Fitting a helical minibinder to the transcriptional regulator ImmR

The site on ImmR, a helix-turn-helix regulator from Bacillota, poses a problem of mixed chemistry. A phenylalanine and an alanine lie on a helix among charged and amide side chains, with polar loops nearby. A binder must cover the nonpolar surface without stranding the polar groups that it shields from water. All structures and binding effects described here come from prediction, and none has been measured.

The target sequence: MNTNDLANRLKFLRAKANYTQSYVCSKIHLSRSSYSNYENGLRVPPLDILKLLAEFYDTSLDYLVGMTDCPEKYPFASAEMYLLFATCQDMASPALNEVLSYACYRKQMEKH

The starting binder, of 73 residues: MSLEEREREREIRRLKRKQEYFVEKFEEYFRKARRARRAGEPEKARMAQRYASQAVDELLRVTDALNEVRARA

Backbone model:
Amino acid sequence: MNTNDLANRLKFLRAKANYTQSYVCSKIHLSRSSYSNYENGLRVPPLDILKLLAEFYDTSLDYLVGMTDCPEKYPFASAEMYLLFATCQDMASPALNEVLSYACYRKQMEKH
Amino acid sequence: MSLEEREREREIRRLKRKQEYFVEKFEEYFRKARRARRAGEPEKARMAQRYASQAVDELLRVTDALNEVRARA
Repeated sequence: MNTNDLANRLKFLRAKANYTQSYVCSKIHLSRSSYSNYENGLRVPPLDILKLLAEFYDTSLDYLVGMTDCPEKYPFASAEMYLLFATCQDMASPALNEVLSYACYRKQMEKH
Repeated sequence: MSLEEREREREIRRLKRKQEYFVEKFEEYFRKARRARRAGEPEKARMAQRYASQAVDELLRVTDALNEVRARA
């Protein structure tokens, strides 16, 4: 596990949520010094703390430790999403990029 | 809306745009670092990780600024 990757993802998740370190610590019952050390890469959180952080930020352990780029814990909210993932799984990058481009186009058309 | 409220809303929108920019930069460089490590390209990985770290630190600064502007009202 790369401690810098974990630290940077903790910073990223907190910043996206617009949370302070105080707020996070109060919600998961950690000392400010411990959380600060984790977020700055000075200490590795033990597994039980990693699980709490993953649950708090609604993400996966794999995302926190840098093993995936996908922050969603369960990316398949529907059977259609699972089928899309399964269909795309074997695609070469050029074809996958075309599917992604179309999905982005459709999402933009749904904006007001 | 008062002039002060209008100026505050403009500042919030500016900071949100910067926030979105650094979100994208962090994700871009984080992925690059991870891919370079998997490809056995350690120098590229170290450079990308450095940029990812810089991007998230900027993101934190912008986020703090955004929270401060919102709190001043």

The binder presents two helices to the site. Each trial alters the reference, meaning the best design so far, and is compared with it.

1. Replacing binder Arg37 with Gly sends computed binding sharply down. The arginine, on the first helix, forms a salt bridge with target Asp5, and the variant has no reliable docked position. Glycine removes the charge and tends to destabilize helices; either effect could contribute.

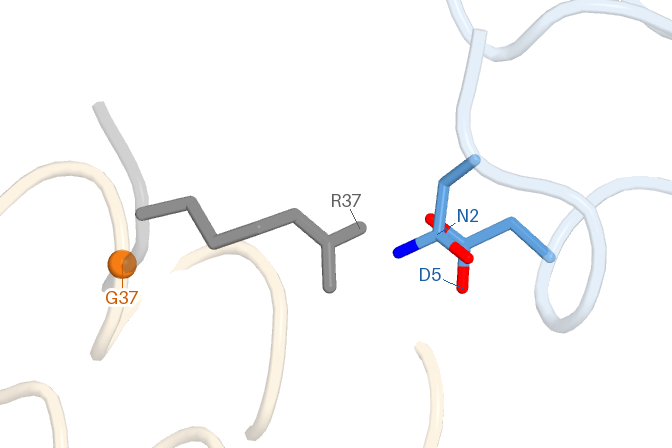
Arg37 to Gly near target Asn2 and Asp5, with the old side chain gray, the new orange and target residues blue. Only one of the repeated predictions is pictured each time, with dashes for its possible hydrogen bonds; the text follows the consensus of the predictions, so the two can differ.

2. With Thr63 changed to Tyr on the second helix, the binder ranks far lower. Threonine rests against target Ala15 and Asn18, whereas the variant cannot be placed with confidence. The aromatic ring is probably too bulky for this spot.

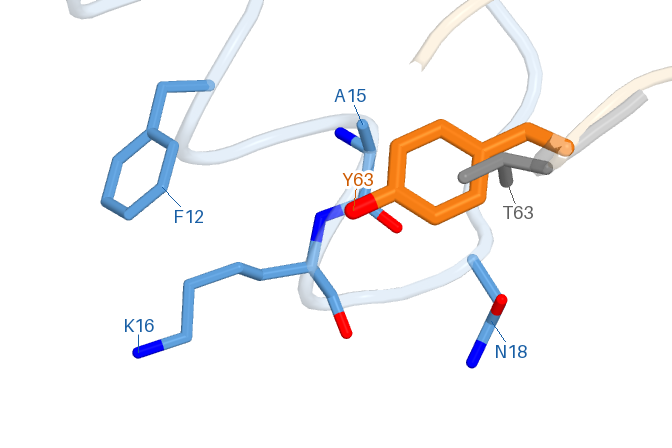
Thr63 to Tyr, laid onto the earlier pose, with target Phe12, Ala15, Lys16 and Asn18.

3. Gln49 to Arg together with Leu60 to His gives much lower predicted affinity. In the reference, these second-helix residues touch target Asn4 and the Lys11–Ala15 surface, respectively. The variant's placement is uncertain, and the two effects cannot be separated.

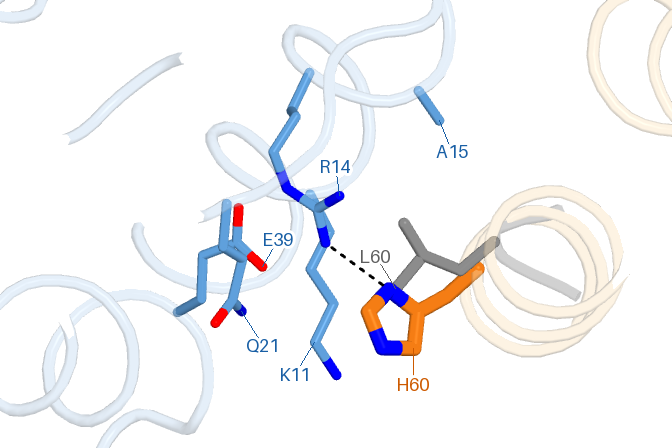
Leu60 to His, with target Lys11, Arg14, Ala15, Gln21 and Glu39.

4. Changing binder Asn67 to Thr ranks lower. Asparagine only grazes target Asn18, yet the variant has no dependable binding mode. So faint a contact does not readily explain the loss.

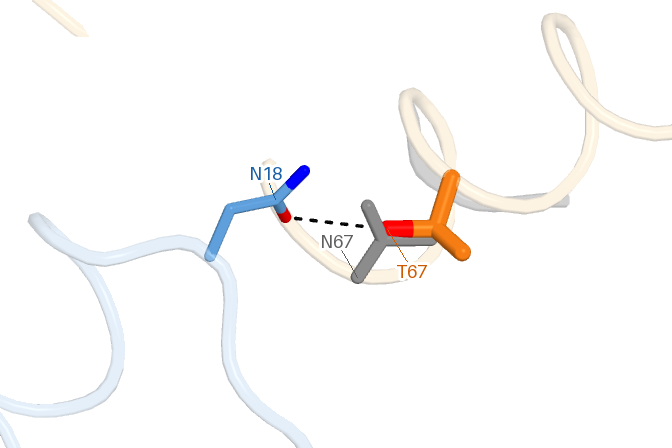
Asn67 to Thr beside target Asn18.

5. Val23 to Ile and Glu27 to Asp, both on the first helix, together make computed binding go up. Isoleucine keeps valine's contact with target Phe12 and also reaches Lys16, while the shorter aspartate largely withdraws from Phe12. More hydrocarbon and less nearby charge may suit the ring, though neither replacement is tested alone. Both enter the reference.

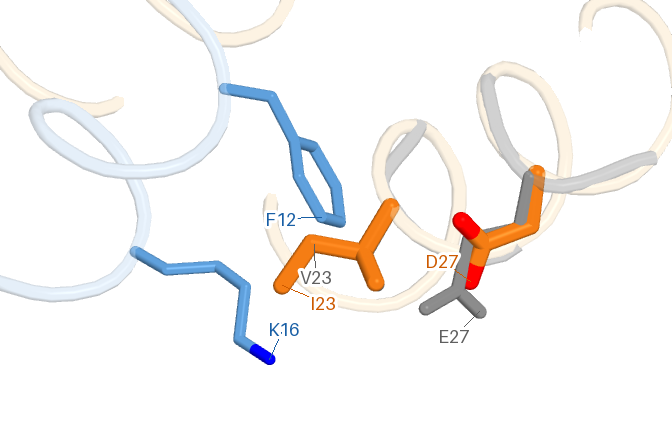
Val23 to Ile and Glu27 to Asp, with target Phe12 and Lys16.

6. When binder Gln49 becomes Glu, predicted affinity is far lower. In this reference the glutamine lightly brushes target Asn2, Asn4, Asp5 and Asn8; the variant finds no convincing fit. Glutamate has nearly the same shape, which suggests that its charge is unwelcome near Asp5, or that the amide's hydrogen-bond donor is missed.

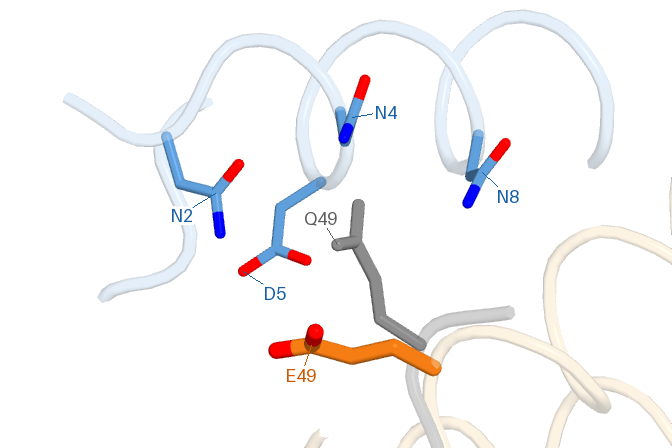
Gln49 to Glu among target Asn2, Asn4, Asp5 and Asn8.

7. Gln19 to Thr, on the binder's first helix, ranks much lower. Glutamine hydrogen-bonds to target Asn18 and the backbone of Ala15. Threonine is polar too, but probably too short to reach these partners, and the modelled complex becomes unreliable.

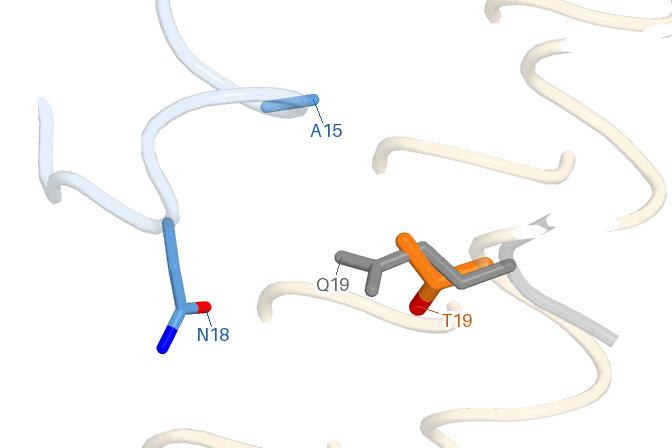
Gln19 to Thr, with target Ala15 and Asn18.

8. Pairing Gln49 to Tyr with Leu60 to Met drives computed binding far down. The binder trades a lightly touching amide for a large ring, and the leucine against target Lys11 and Ala15 for a more flexible chain. No trustworthy arrangement emerges, and either replacement could be responsible.

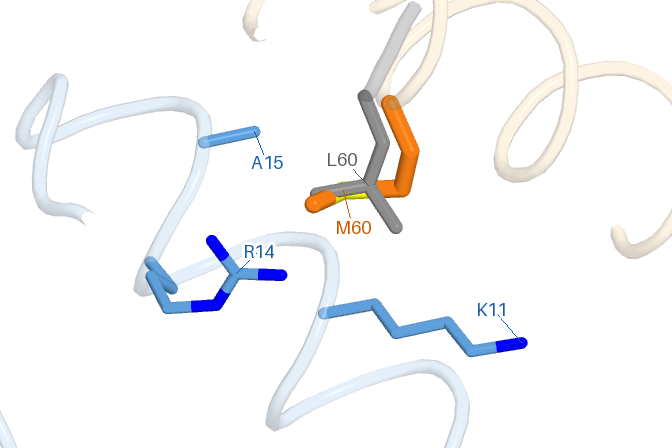
Leu60 to Met, with target Lys11, Arg14 and Ala15.

9. Predicted affinity is much lower when binder Phe26 gives way to Leu. This first-helix ring lies against target Asn8, Arg9 and Phe12, and without it the docking is uncertain. Hydrophobicity alone seems insufficient: leucine lacks the broad, flat face that can meet both an aromatic ring and an arginine.

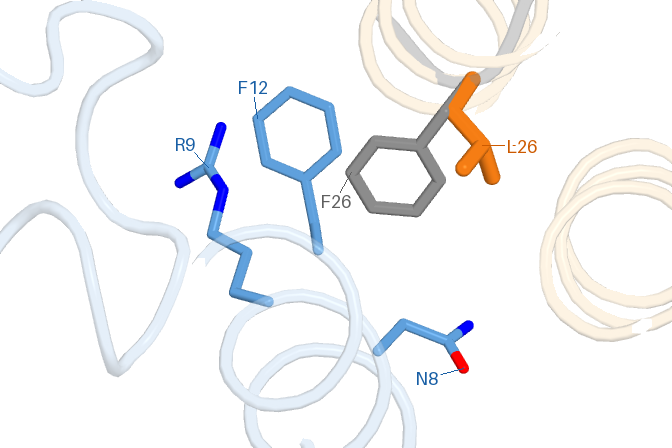
Phe26 to Leu, laid onto the earlier pose, with target Asn8, Arg9 and Phe12.

10. The combination of Arg34 to Met and Leu59 to Asn ranks far lower. Arg34, on the first helix, hydrogen-bonds to the backbone of target Gly66 and Met67, touches Thr68 and forms a salt bridge with Asp69. Leu59, on the second, covers target Phe12 and Ala15. The variant, which has no secure placement, puts a nonpolar group at a polar site and the reverse, so both changes are suspect.

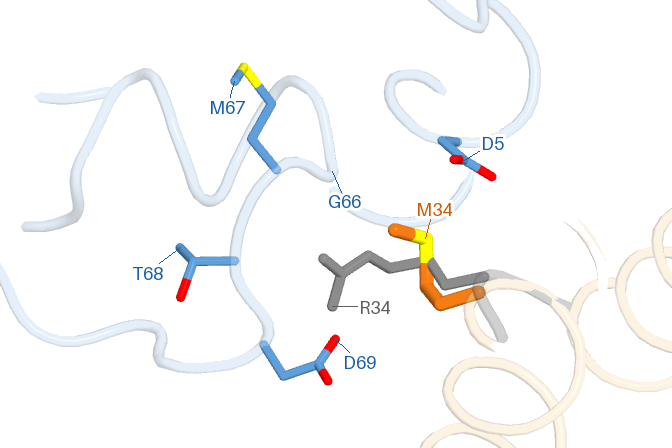
Arg34 to Met, laid onto the earlier pose, with target Asp5 and the Gly66–Asp69 loop.

11. Binder Arg37 to Lys takes computed binding steeply down. The positive charge remains, but a well-defined complex does not. The salt bridge to target Asp5 may therefore need arginine's longer reach or its planar array of hydrogen-bond donors.

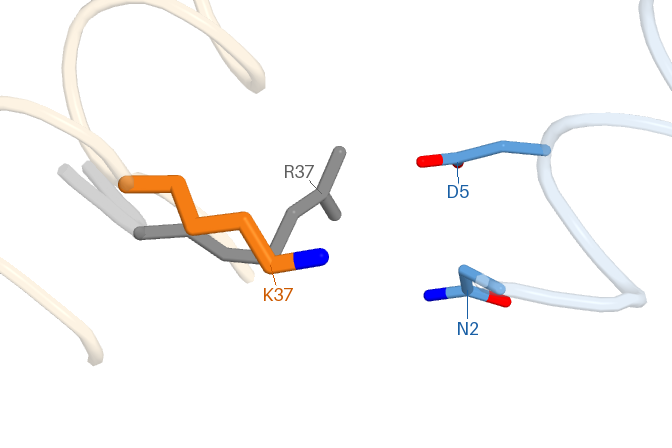
Arg37 to Lys near target Asn2 and Asp5.

12. With Arg34 changed to Leu, the binder ranks lower. Leucine still touches target Thr68 and Asp69 but forfeits the salt bridge and backbone hydrogen bonds. Binder Arg38 picks up a bond to the target's Met67 backbone, while binder Ile23 loses target Lys16. The neighboring arginine appears to compensate only in part.

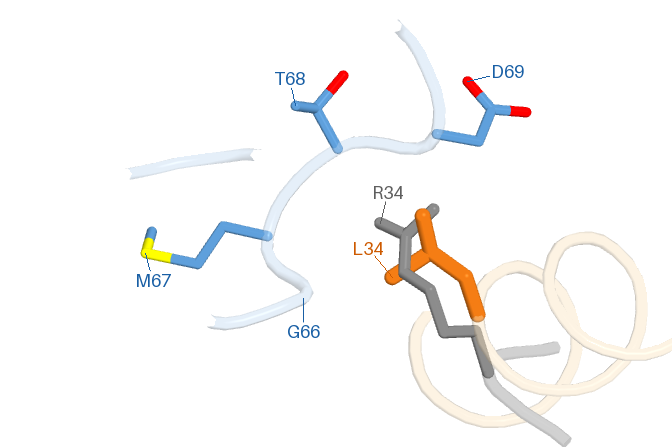
Arg34 to Leu against target Gly66, Met67, Thr68 and Asp69.

13. Asp57 to Lys, on the binder's second helix, leaves predicted affinity far lower. Aspartate forms a salt bridge with target Lys11, and the variant cannot be docked reliably. Reversing the charge presumably turns attraction into repulsion.

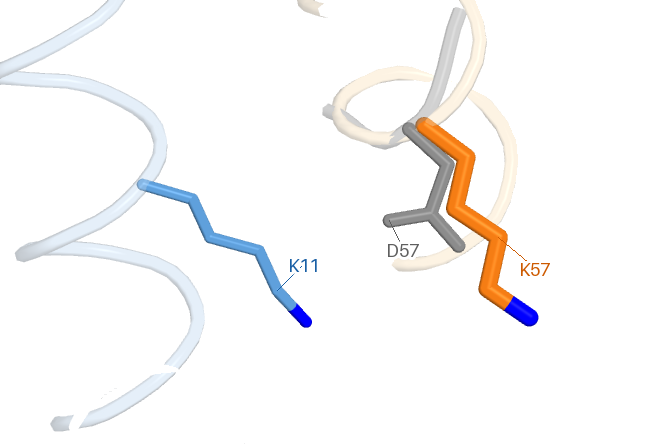
Asp57 to Lys beside target Lys11.

14. Changing Phe30 to Met on the first helix ranks higher. Methionine retains the contacts with target Asp5 and Arg9 but not with Gly66. Binder Arg31 also loses a salt bridge to target Asp69, and binder Arg34 its hydrogen bond to the Gly66 backbone. A flexible chain may settle better here than a ring, but the contacts do not explain the gain. Met30 is carried forward.

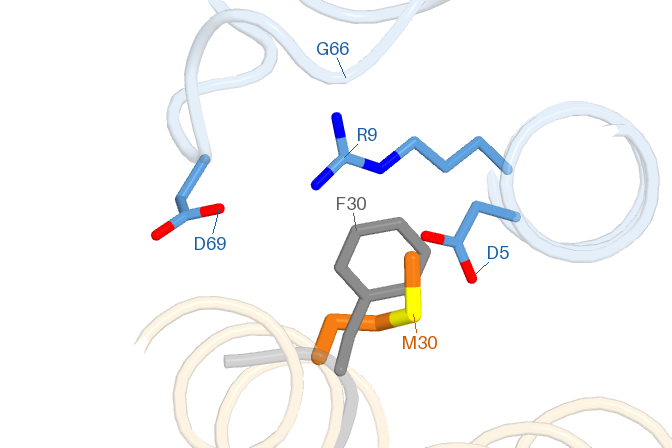
Phe30 to Met, with target Asp5, Arg9, Gly66 and Asp69.

15. Computed binding goes up when binder Leu60 becomes Asp. Leucine touches target Lys11 and Ala15; aspartate keeps Lys11, gives up Ala15 and adds a salt bridge with target Arg14. Flanked by basic side chains, this position seems better served by a complementary charge than by hydrocarbon. Asp60 joins the reference.

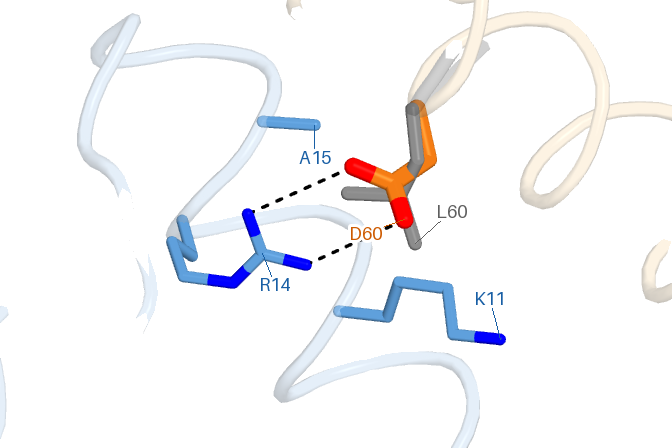
Leu60 to Asp, with target Lys11, Arg14 and Ala15.

16. Leu59 to Phe with Arg70 to Leu, both on the second helix, ranks far lower. Phenylalanine adds target Lys11 to the existing Phe12 and Ala15 contacts, while position 70 loses its faint touch on target Asn18. Elsewhere, hydrogen bonds vanish from binder Gln19 to target Asn18, binder Arg34 to the target's Met67 backbone, and binder Ser53 to target Asn8. The larger ring may wedge the binder out of position, although its effect is not isolated.

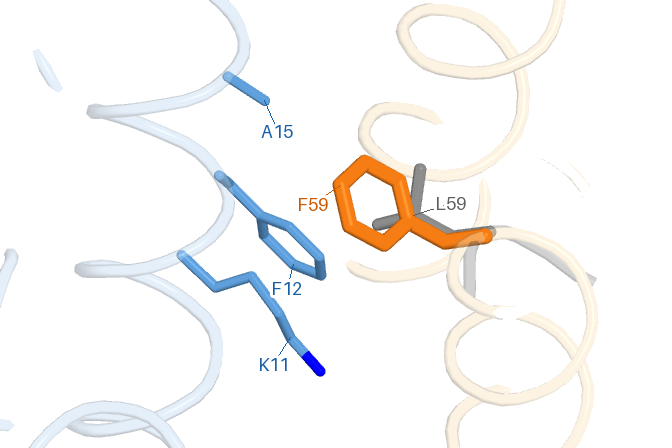
Leu59 to Phe, with the old binder laid onto the new pose, beside target Lys11, Phe12 and Ala15.

17. Predicted affinity is lower with binder Asn67 replaced by Tyr. In this reference the asparagine hydrogen-bonds to the backbone of target Asn18, whereas tyrosine makes no lasting contact. A small amide appears to suit this edge of the site better than a large ring.

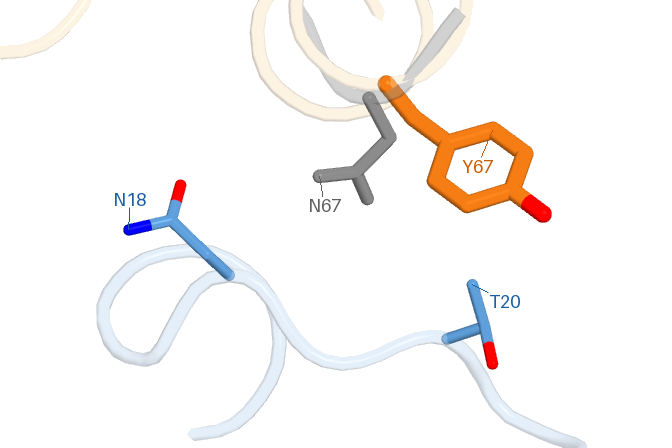
Asn67 to Tyr near target Asn18 and Thr20.

The best design overall is that of trial 15, carrying Val23 to Ile, Glu27 to Asp, Phe30 to Met and Leu60 to Asp. It ranks far higher than the start, and its interface is predicted with confidence.

Its sequence: MSLEEREREREIRRLKRKQEYFIEKFDEYMRKARRARRAGEPEKARMAQRYASQAVDELDRVTDALNEVRARA

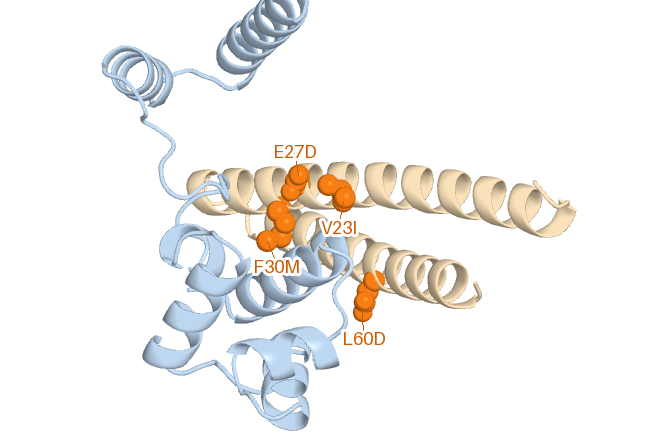
The final complex, target pale blue and binder pale orange, with side chains that differ from the start as orange spheres.

For this target, the predictions favor a closely fitted nonpolar center. Binder Ile23, Phe26, Val56 and Leu59 surround target Phe12, with an aromatic ring preferred at 26, and flexible Met30 lies alongside on target Asp5 and Arg9. Around this center they favor matched charges: arginines at binder positions 34 and 37 for the target's Asp69 loop and Asp5, and aspartates at 57 and 60 for target Lys11 and Arg14. Neutral polar groups complete the rim, with binder Gln19, Thr63 and Asn67 near target Asn18, binder Gln49 bonding to target Asn2 and Asp5, and binder Ser53 to target Asn8.

The same predictions argue against a positive charge at 57, a negative one at 49, large rings at 63 and 67, and a nonpolar residue at 34. They also disfavor shortening the side chains at 19, 26 and 37, even when the replacement keeps the same broad chemical character.